A lysine sits on one of the target's loops, with two tyrosines just before it and an arginine just after, setting positive charge right beside aromatic surface. The target was the N-terminal methionine N(alpha)-acetyltransferase NatE, and the binder was a nanobody. Every structure and outcome here was computed by a prediction model, with nothing measured at the bench.

The target: MIELGDITPHNVKQLKKLNSVIFPVSYNEKFYKDVLTSGDYAKFAFYNDIIVGGVCCRVDSSDNRRRLYIMTLGCLAAYRCLGIGTVMLKHVLKLAETDGHIDSVYLHVQINNDTAMAFYKNFGFEVIETKSSYYKRIEPSDAYVLEKKLK

The starting nanobody: QVQLVETGGGLVQAGGSLRLSCAASGRTSGIYAMAWFRQAPGTEREFVALIDDDGDTDYADSVKGRFVISRDNDKNMAYLQMNSLKSEDTAIYYCGAADGEGTVRASFDWYYQYWGQGTQVTVSS

Here is the predicted structure of the unmutated complex.
Amino acid sequence: MIELGDITPHNVKQLKKLNSVIFPVSYNEKFYKDVLTSGDYAKFAFYNDIIVGGVCCRVDSSDNRRRLYIMTLGCLAAYRCLGIGTVMLKHVLKLAETDGHIDSVYLHVQINNDTAMAFYKNFGFEVIETKSSYYKRIEPSDAYVLEKKLK
Amino acid sequence: QVQLVETGGGLVQAGGSLRLSCAASGRTSGIYAMAWFRQAPGTEREFVALIDDDGDTDYADSVKGRFVISRDNDKNMAYLQMNSLKSEDTAIYYCGAADGEGTVRASFDWYYQYWGQGTQVTVSS
Repeated sequence: MIELGDITPHNVKQLKKLNSVIFPVSYNEKFYKDVLTSGDYAKFAFYNDIIVGGVCCRVDSSDNRRRLYIMTLGCLAAYRCLGIGTVMLKHVLKLAETDGHIDSVYLHVQINNDTAMAFYKNFGFEVIETKSSYYKRIEPSDAYVLEKKLK
Repeated sequence: QVQLVETGGGLVQAGGSLRLSCAASGRTSGIYAMAWFRQAPGTEREFVALIDDDGDTDYADSVKGRFVISRDNDKNMAYLQMNSLKSEDTAIYYCGAADGEGTVRASFDWYYQYWGQGTQVTVSS
């Protein structure tokens, strides 16, 4: 049973630990502070009452567009292929739909991450750009920008 | 704590140039990126340019080829050279500084803990 739950001051340390295991990059203290005021834009994923994943996103109003940016979306390797990623991504897409003014949903993916590429493409995301040297201190440093248009 | 002070704003005719400066003071040793954002009346704050502690830069598409960001780490200064200014560049320009470990280019405002008060740039047609 997969459920999404709130991130609170009492459990935000678990998010930091979770992200350090799932993602090859570090997120700064401001990221975790801002998560506590993000409401539905940041959630844990539970599998049978165990925290196994999480999603964090933000509205980006740059370039005269409003887009929903996925900062993190992932789960522990032992819990992959149980539909946990799908539950989190459907939540993100529902947030964008409910807002009514989001033009698209987008994110960065490391260019060697074939699993993430296949996952997002199955939901209608397309590569719109390649960002050179987007990641610091890891290789490959380049990222694809994936976008799903909602209009 | 880090404090940021912007200077160099003003009124300029379209096609002209301005150079903005941002001075960082206080506990600056943890800063890994400095950036410029701007906000026009009735709009959200938007990214303009960043420079990190490795000297890598990024620019919003709307300013590429016209604006140049640079940094003097010894003086804890960041600069924005703005050339070929357009009326659409009219905004309050804010300097931001990001502290702590940075593993991605920080082109989003949520990476920046410290902000200046802003400096007005007005481009007349």

Numbering runs sequentially along each chain, without an antibody scheme. That lysine is K136, and at the start it paired with the nanobody's CDR2 aspartates. CDR3 ran alongside it and reached across to the target's strands. Every swap was made in the nanobody.

## Candidate 1

D52E, D53T and D58R in CDR2, with G102L in CDR3, were predicted to diminish binding sharply. E52 kept the salt bridge to the target's K136, but R58 lost the one to K131, and L102 gave up a backbone hydrogen bond to R137. The pose shifted. Removing acids beside a basic loop was a plausible cost, and the starting nanobody remained the working design.

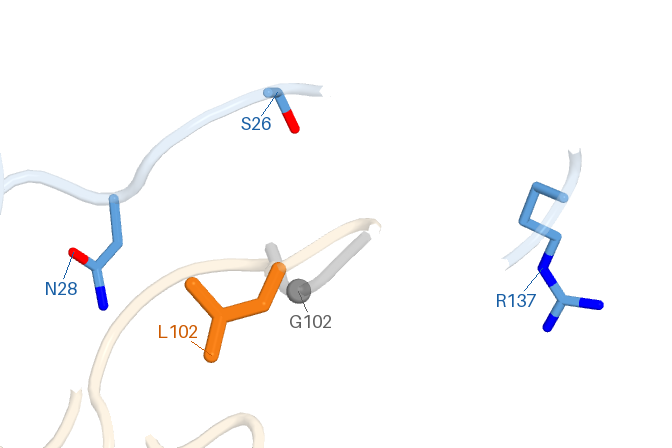
G102L, with the old residue in gray, the new in orange, and target S26, N28 and R137 in blue. Only one of the repeated predictions is pictured each time, with dashes for its possible hydrogen bonds; some don't hold up in repeat predictions, and the text doesn't count them.

## Candidate 2

With R105K and Y111A in CDR3, the modelled interaction got far weaker. R105 had lain against the target's Y134 and hydrogen-bonded to the backbone from S132 to Y134, while Y111 only grazed N28 and K30. The model could no longer place the nanobody reliably, so keeping the positive charge was not enough in this pair.

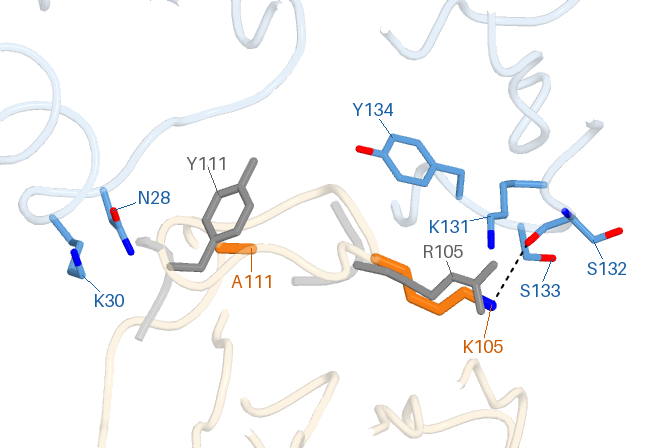
R105K and Y111A, with target N28, K30 and K131 to Y134.

## Candidate 3

The predicted effect of D58T in CDR2, plus T103N, F108H and D109E in CDR3, was strongly negative. N103 preserved threonine's contacts, H108 traded phenylalanine's packing for a hydrogen bond to the target's Y106, and E109 found no partner. T58 lost the salt bridge to target K131, one possible culprit.

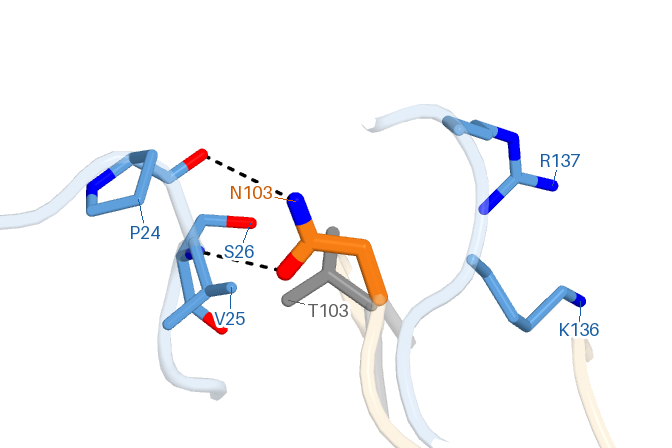
T103N, with target P24 to S26, K136 and R137.

## Candidate 4

F108H and Q113S, both in CDR3, increased predicted affinity. Where phenylalanine had rested against the target's D60, Y69 and Y106, histidine hydrogen-bonded to D60 and Y106, suggesting that this patch suits a polar ring. The shorter S113 eased away from target K30, and the nanobody's D99 gained hydrogen bonds to N28. The pair became the working design, though neither swap was tested alone.

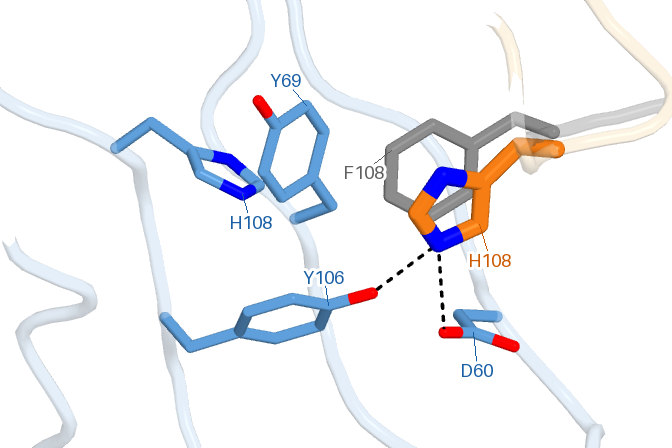
F108H, with the target's D60, Y69, Y106 and its own H108.

## Candidate 5

Combining D54F in CDR2 with D99G, D109T and S113T in CDR3 was predicted to be very harmful. F54 could not keep the salt bridge to the target's K136, and G99 held N28 through its backbone only. Both threonines merely brushed K30, so the lost polar bonds seemed the likelier cause.

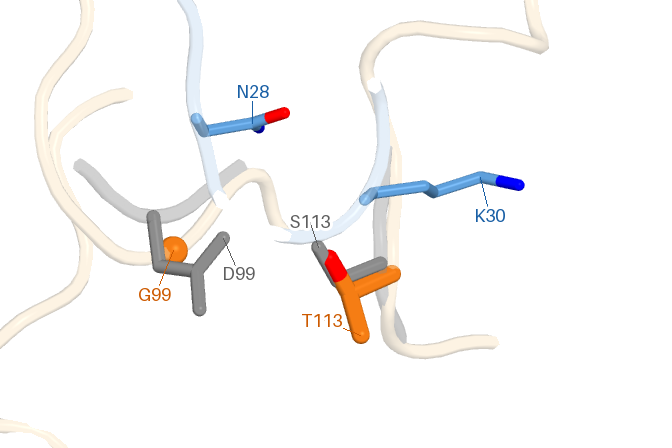
D99G and S113T, with target N28 and K30.

## Candidate 6

Predicted affinity decreased steeply with V104T and Y111I in CDR3. T104 still met the target's Y134 and Y135, but brought a hydroxyl to a surface that may prefer hydrocarbon. I111 exchanged tyrosine's contact with M71 for a backbone hydrogen bond to N28, and the nanobody's H108 let go of target D60.

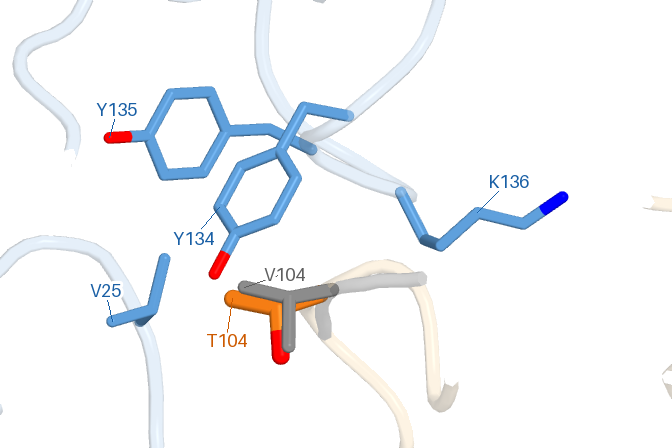
V104T, with target V25 and Y134 to K136.

## Candidate 7

D52W in CDR2, together with G102I, V104L and S107E in CDR3, was predicted to boost binding. W52 lay along the target's K136 without aspartate's salt bridge, while the nanobody's D58 took up one. I102 reached target N28, and L104 spanned V25, Y27 and Y134, giving up Y135. E107 paired with K131, where serine had made no lasting contact. Added nonpolar surface and the new charge pair may both have helped, and all four swaps were carried forward.

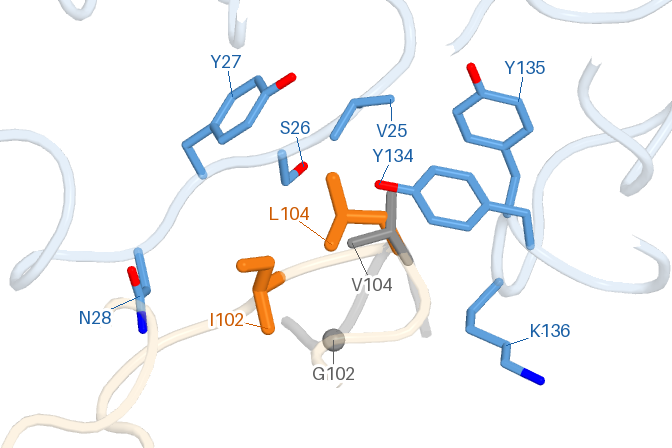
V104L and G102I, with target V25 to N28 and Y134 to K136.

## Candidate 8

After E101L and T103S in CDR3, the modelled interaction was much weaker. L101 left the target's S26 and N28 for R137. S103 lost threonine's contact with I138 and its backbone-to-backbone bond with S26, hinting that the missing methyl group helped seat the loop.

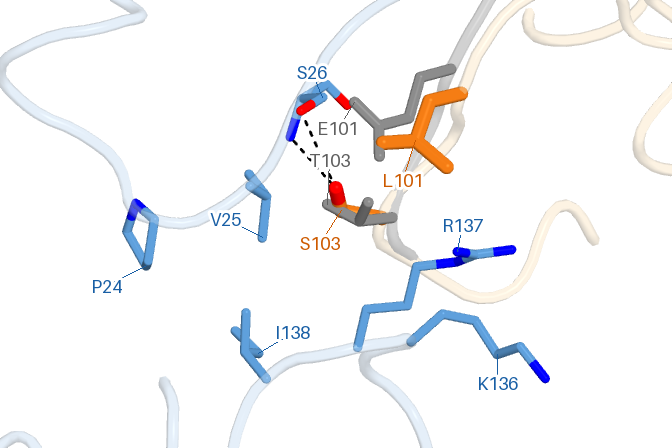
T103S and E101L, with target P24 to S26 and K136 to I138.

## Candidate 9

Reverting two CDR3 positions, I102G and L104V, had a negative predicted effect. Glycine left the target's N28 and regained its backbone bond to R137, while valine touched Y135 instead of Y27. This isolated the pair: together, isoleucine and leucine were favored, probably because they covered more of the V25 to N28 loop.

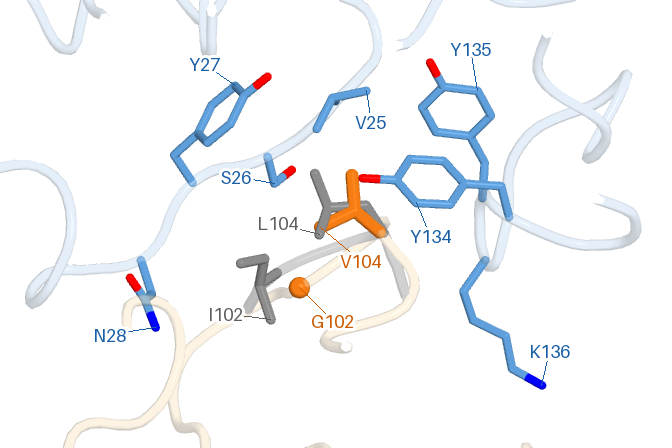
L104V and I102G, with target V25 to N28 and Y134 to K136.

## Candidate 10

W52L in CDR2 and A98I in CDR3 were predicted to be helpful. Leucine leaned on the target's K136 as tryptophan had, and I98, like alanine, only skimmed N28. Nearby, the nanobody's I102 moved from target N28 to Y27. The contacts did not clearly explain the gain, but this became the working design.

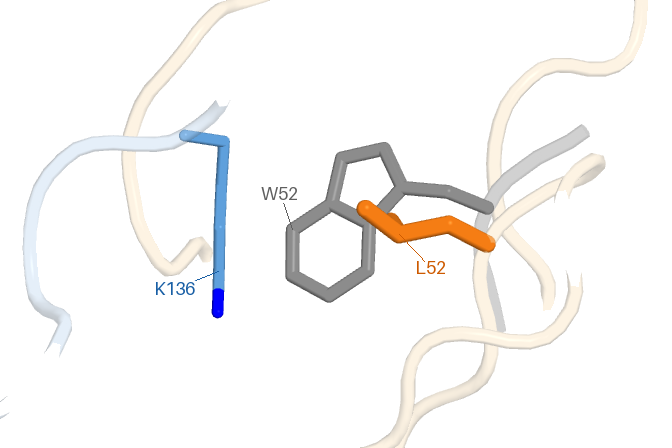
W52L, with target K136.

## Candidate 11

I102N and R105M in CDR3 were predicted to diminish binding greatly. N102 traded the target's Y27 for a hydrogen bond to the S26 backbone. M105 turned to Y27 and M71, abandoning arginine's bonds to S132 and Y134. Those bonds may have outweighed arginine's repulsion from nearby K131 and K136.

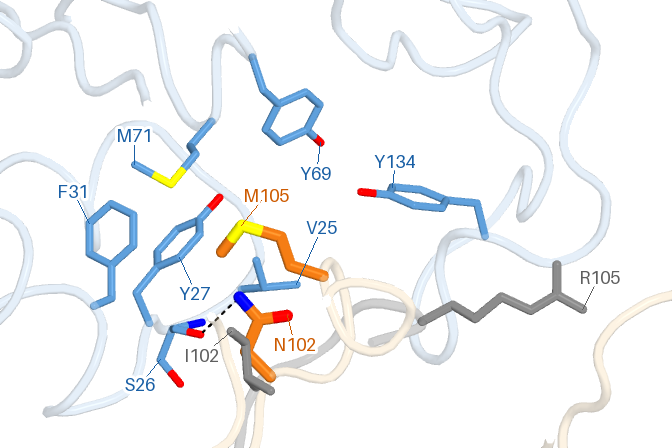
R105M and I102N, with the old binder overlaid on the new pose, and target S26, Y27, M71 and Y134.

## Candidate 12

For I102A and S113A in CDR3, the predicted effect was heavily negative. A113 settled against the target's K30, but A102 lost Y27 and scarcely reached S26. The nanobody's D99 also released N28. Alanine was probably too short to stand in for isoleucine.

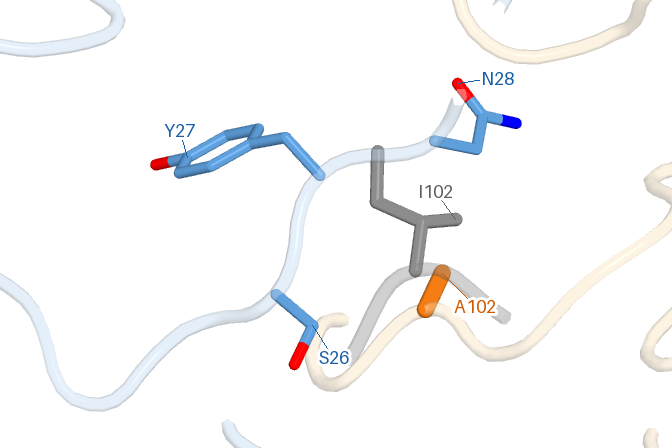
I102A, with target S26, Y27 and N28.

## Candidate 13

A large decrease in predicted affinity followed L52D and D58M in CDR2, with E101Q and I102T in CDR3. D52 restored a salt bridge to the target's K136, but M58 lost its own, and Q101 lost one to R137. T102 left Y27 for the S26 backbone. Again, a polar contact there came with no rescue.

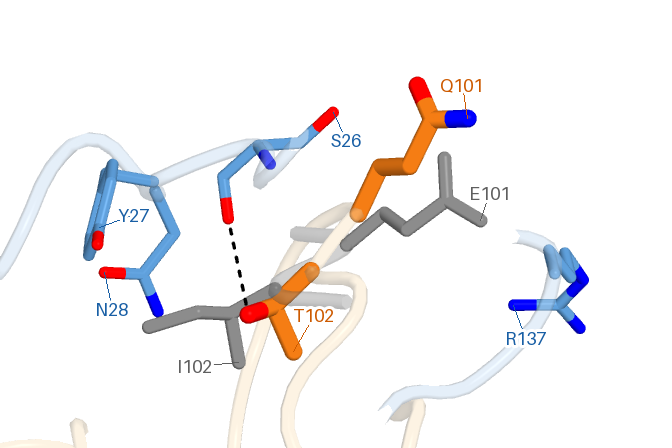
E101Q and I102T, with target S26 to N28 and R137.

## Candidate 14

T103H and Y111L in CDR3 made the modelled interaction weaker. H103 kept threonine's bonds and added contacts with the target's P24 and V25, while position 111 stayed marginal. However, the nanobody's L52 lost target K136, and its H108 lost Y106. A local gain may have cost fit elsewhere.

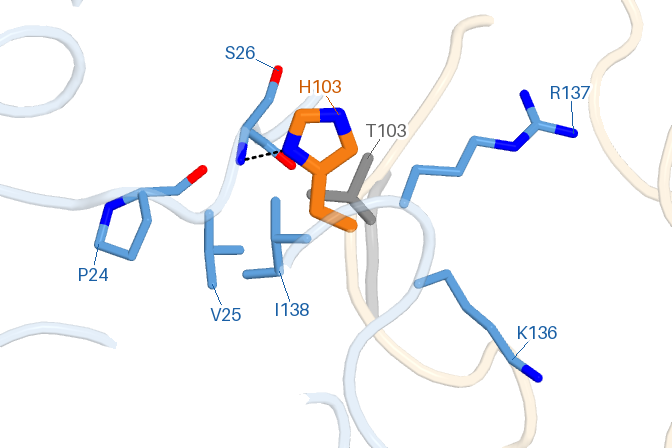
T103H, with target P24 to S26 and K136 to I138.

## Candidate 15

Y32E in CDR1, L52W in CDR2, and R105W and S113D in CDR3 were predicted to be harmful. E32 turned tyrosine's contact with the target's R137 into a salt bridge, D113 bonded to N28, and W52 stayed on K136. W105 held Y134 but lost the bond to S132, and the nanobody's I102 slipped off Y27. The new polar contacts apparently could not compensate.

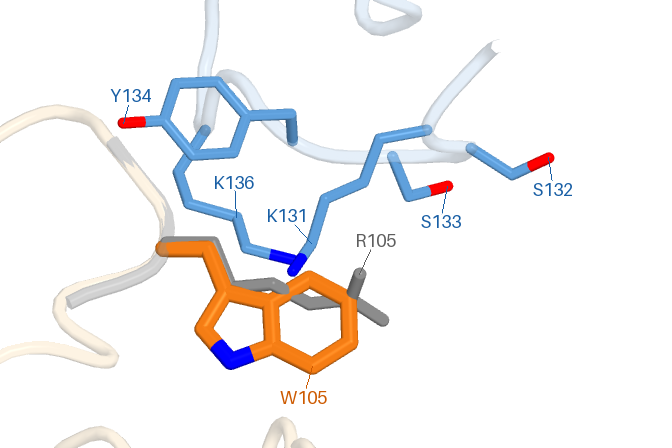
R105W, with target K131 to Y134 and K136.

## Candidate 16

The modelled interaction weakened drastically with Y32I in CDR1, D54R in CDR2, and L104P and R105Q in CDR3. I32 drew back from the target's R137, and R54 replaced a salt bridge to it with like charges facing each other. P104 lost V25, and Q105 still touched Y134 but lost arginine's hydrogen bonds. Any of these could have contributed.

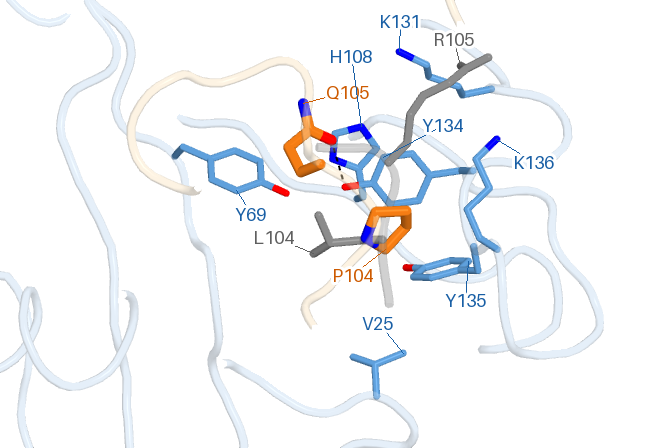
R105Q and L104P, with target V25, K131 and Y134 to K136.

## Candidate 17

Four CDR3 swaps, G100E, L104V, E107A and H108W, decreased predicted affinity substantially. E100 gained a bond to the backbone of the target's E29, and V104 added Y135 to leucine's contacts. But A107 lost the salt bridge to K131, and W108 lost the hydrogen bonds to D60 and Y106, which probably mattered more.

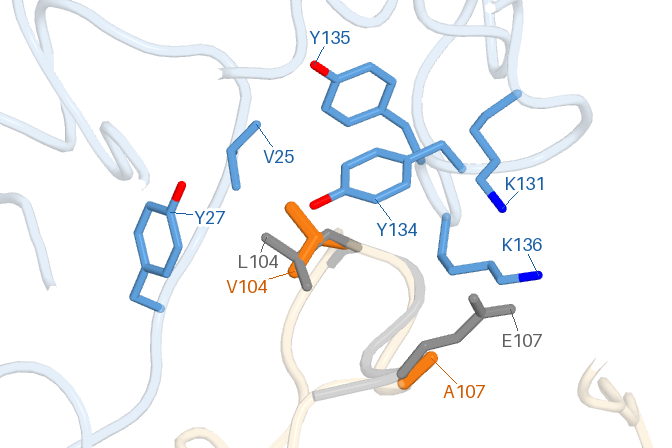
L104V and E107A, with target V25, Y27, K131 and Y134 to K136.

## Candidate 18

L52Q in CDR2 and I102K in CDR3 were predicted to be severely harmful. Q52 loosened leucine's hold on the target's K136. K102 left Y27 and brought positive charge near K136, a likely mismatch. The nanobody's E101 also lost its salt bridge to R137.

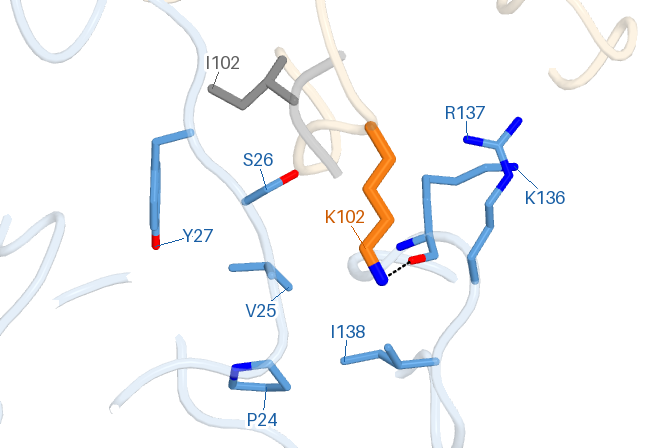
I102K, with target P24 to Y27 and K136 to I138.

## The design and its target

The best design was candidate 10, carrying D52L, A98I, G102I, V104L, S107E, F108H and Q113S. Its interface was confidently modelled, and its predicted binding was far stronger than at the start.

Its sequence: QVQLVETGGGLVQAGGSLRLSCAASGRTSGIYAMAWFRQAPGTEREFVALILDDGDTDYADSVKGRFVISRDNDKNMAYLQMNSLKSEDTAIYYCGAIDGEITLRAEHDWYYSYWGQGTQVTVSS

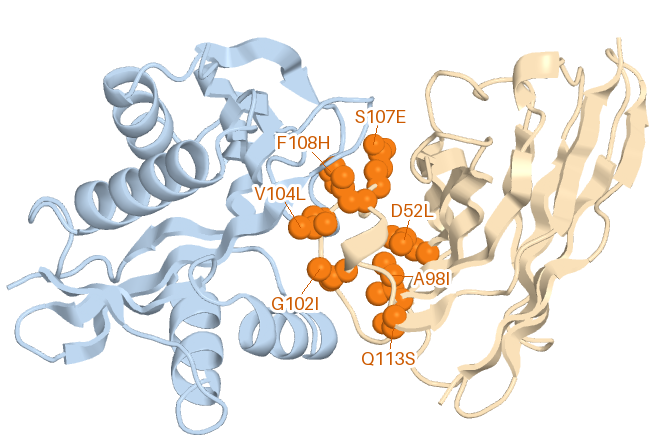
The final complex, with the target pale blue, the nanobody pale orange, and changed side chains as orange spheres.

Since swaps came in groups, lessons about single positions are inferences. The predictions favored a CDR3 lying between two target loops: T103 bonding to the backbones of target S26 and K136, and R105 to those of S132 and Y134. They favored aliphatic I102 and L104 against the target's Y27, V25 and Y134, with L52 along K136. Around that core, they favored acids at nanobody positions 53, 54 and 101 for target R137, at 56 and 58 for K136, and at 107 for K131. Toward the strands, the nanobody's H108 bonded to target D60 and Y106, while W110 covered R58 and Y69.

The predictions argued against replacing T103 or R105, exchanging I102 for something small or polar, and adding positive charge near the target's basic loop.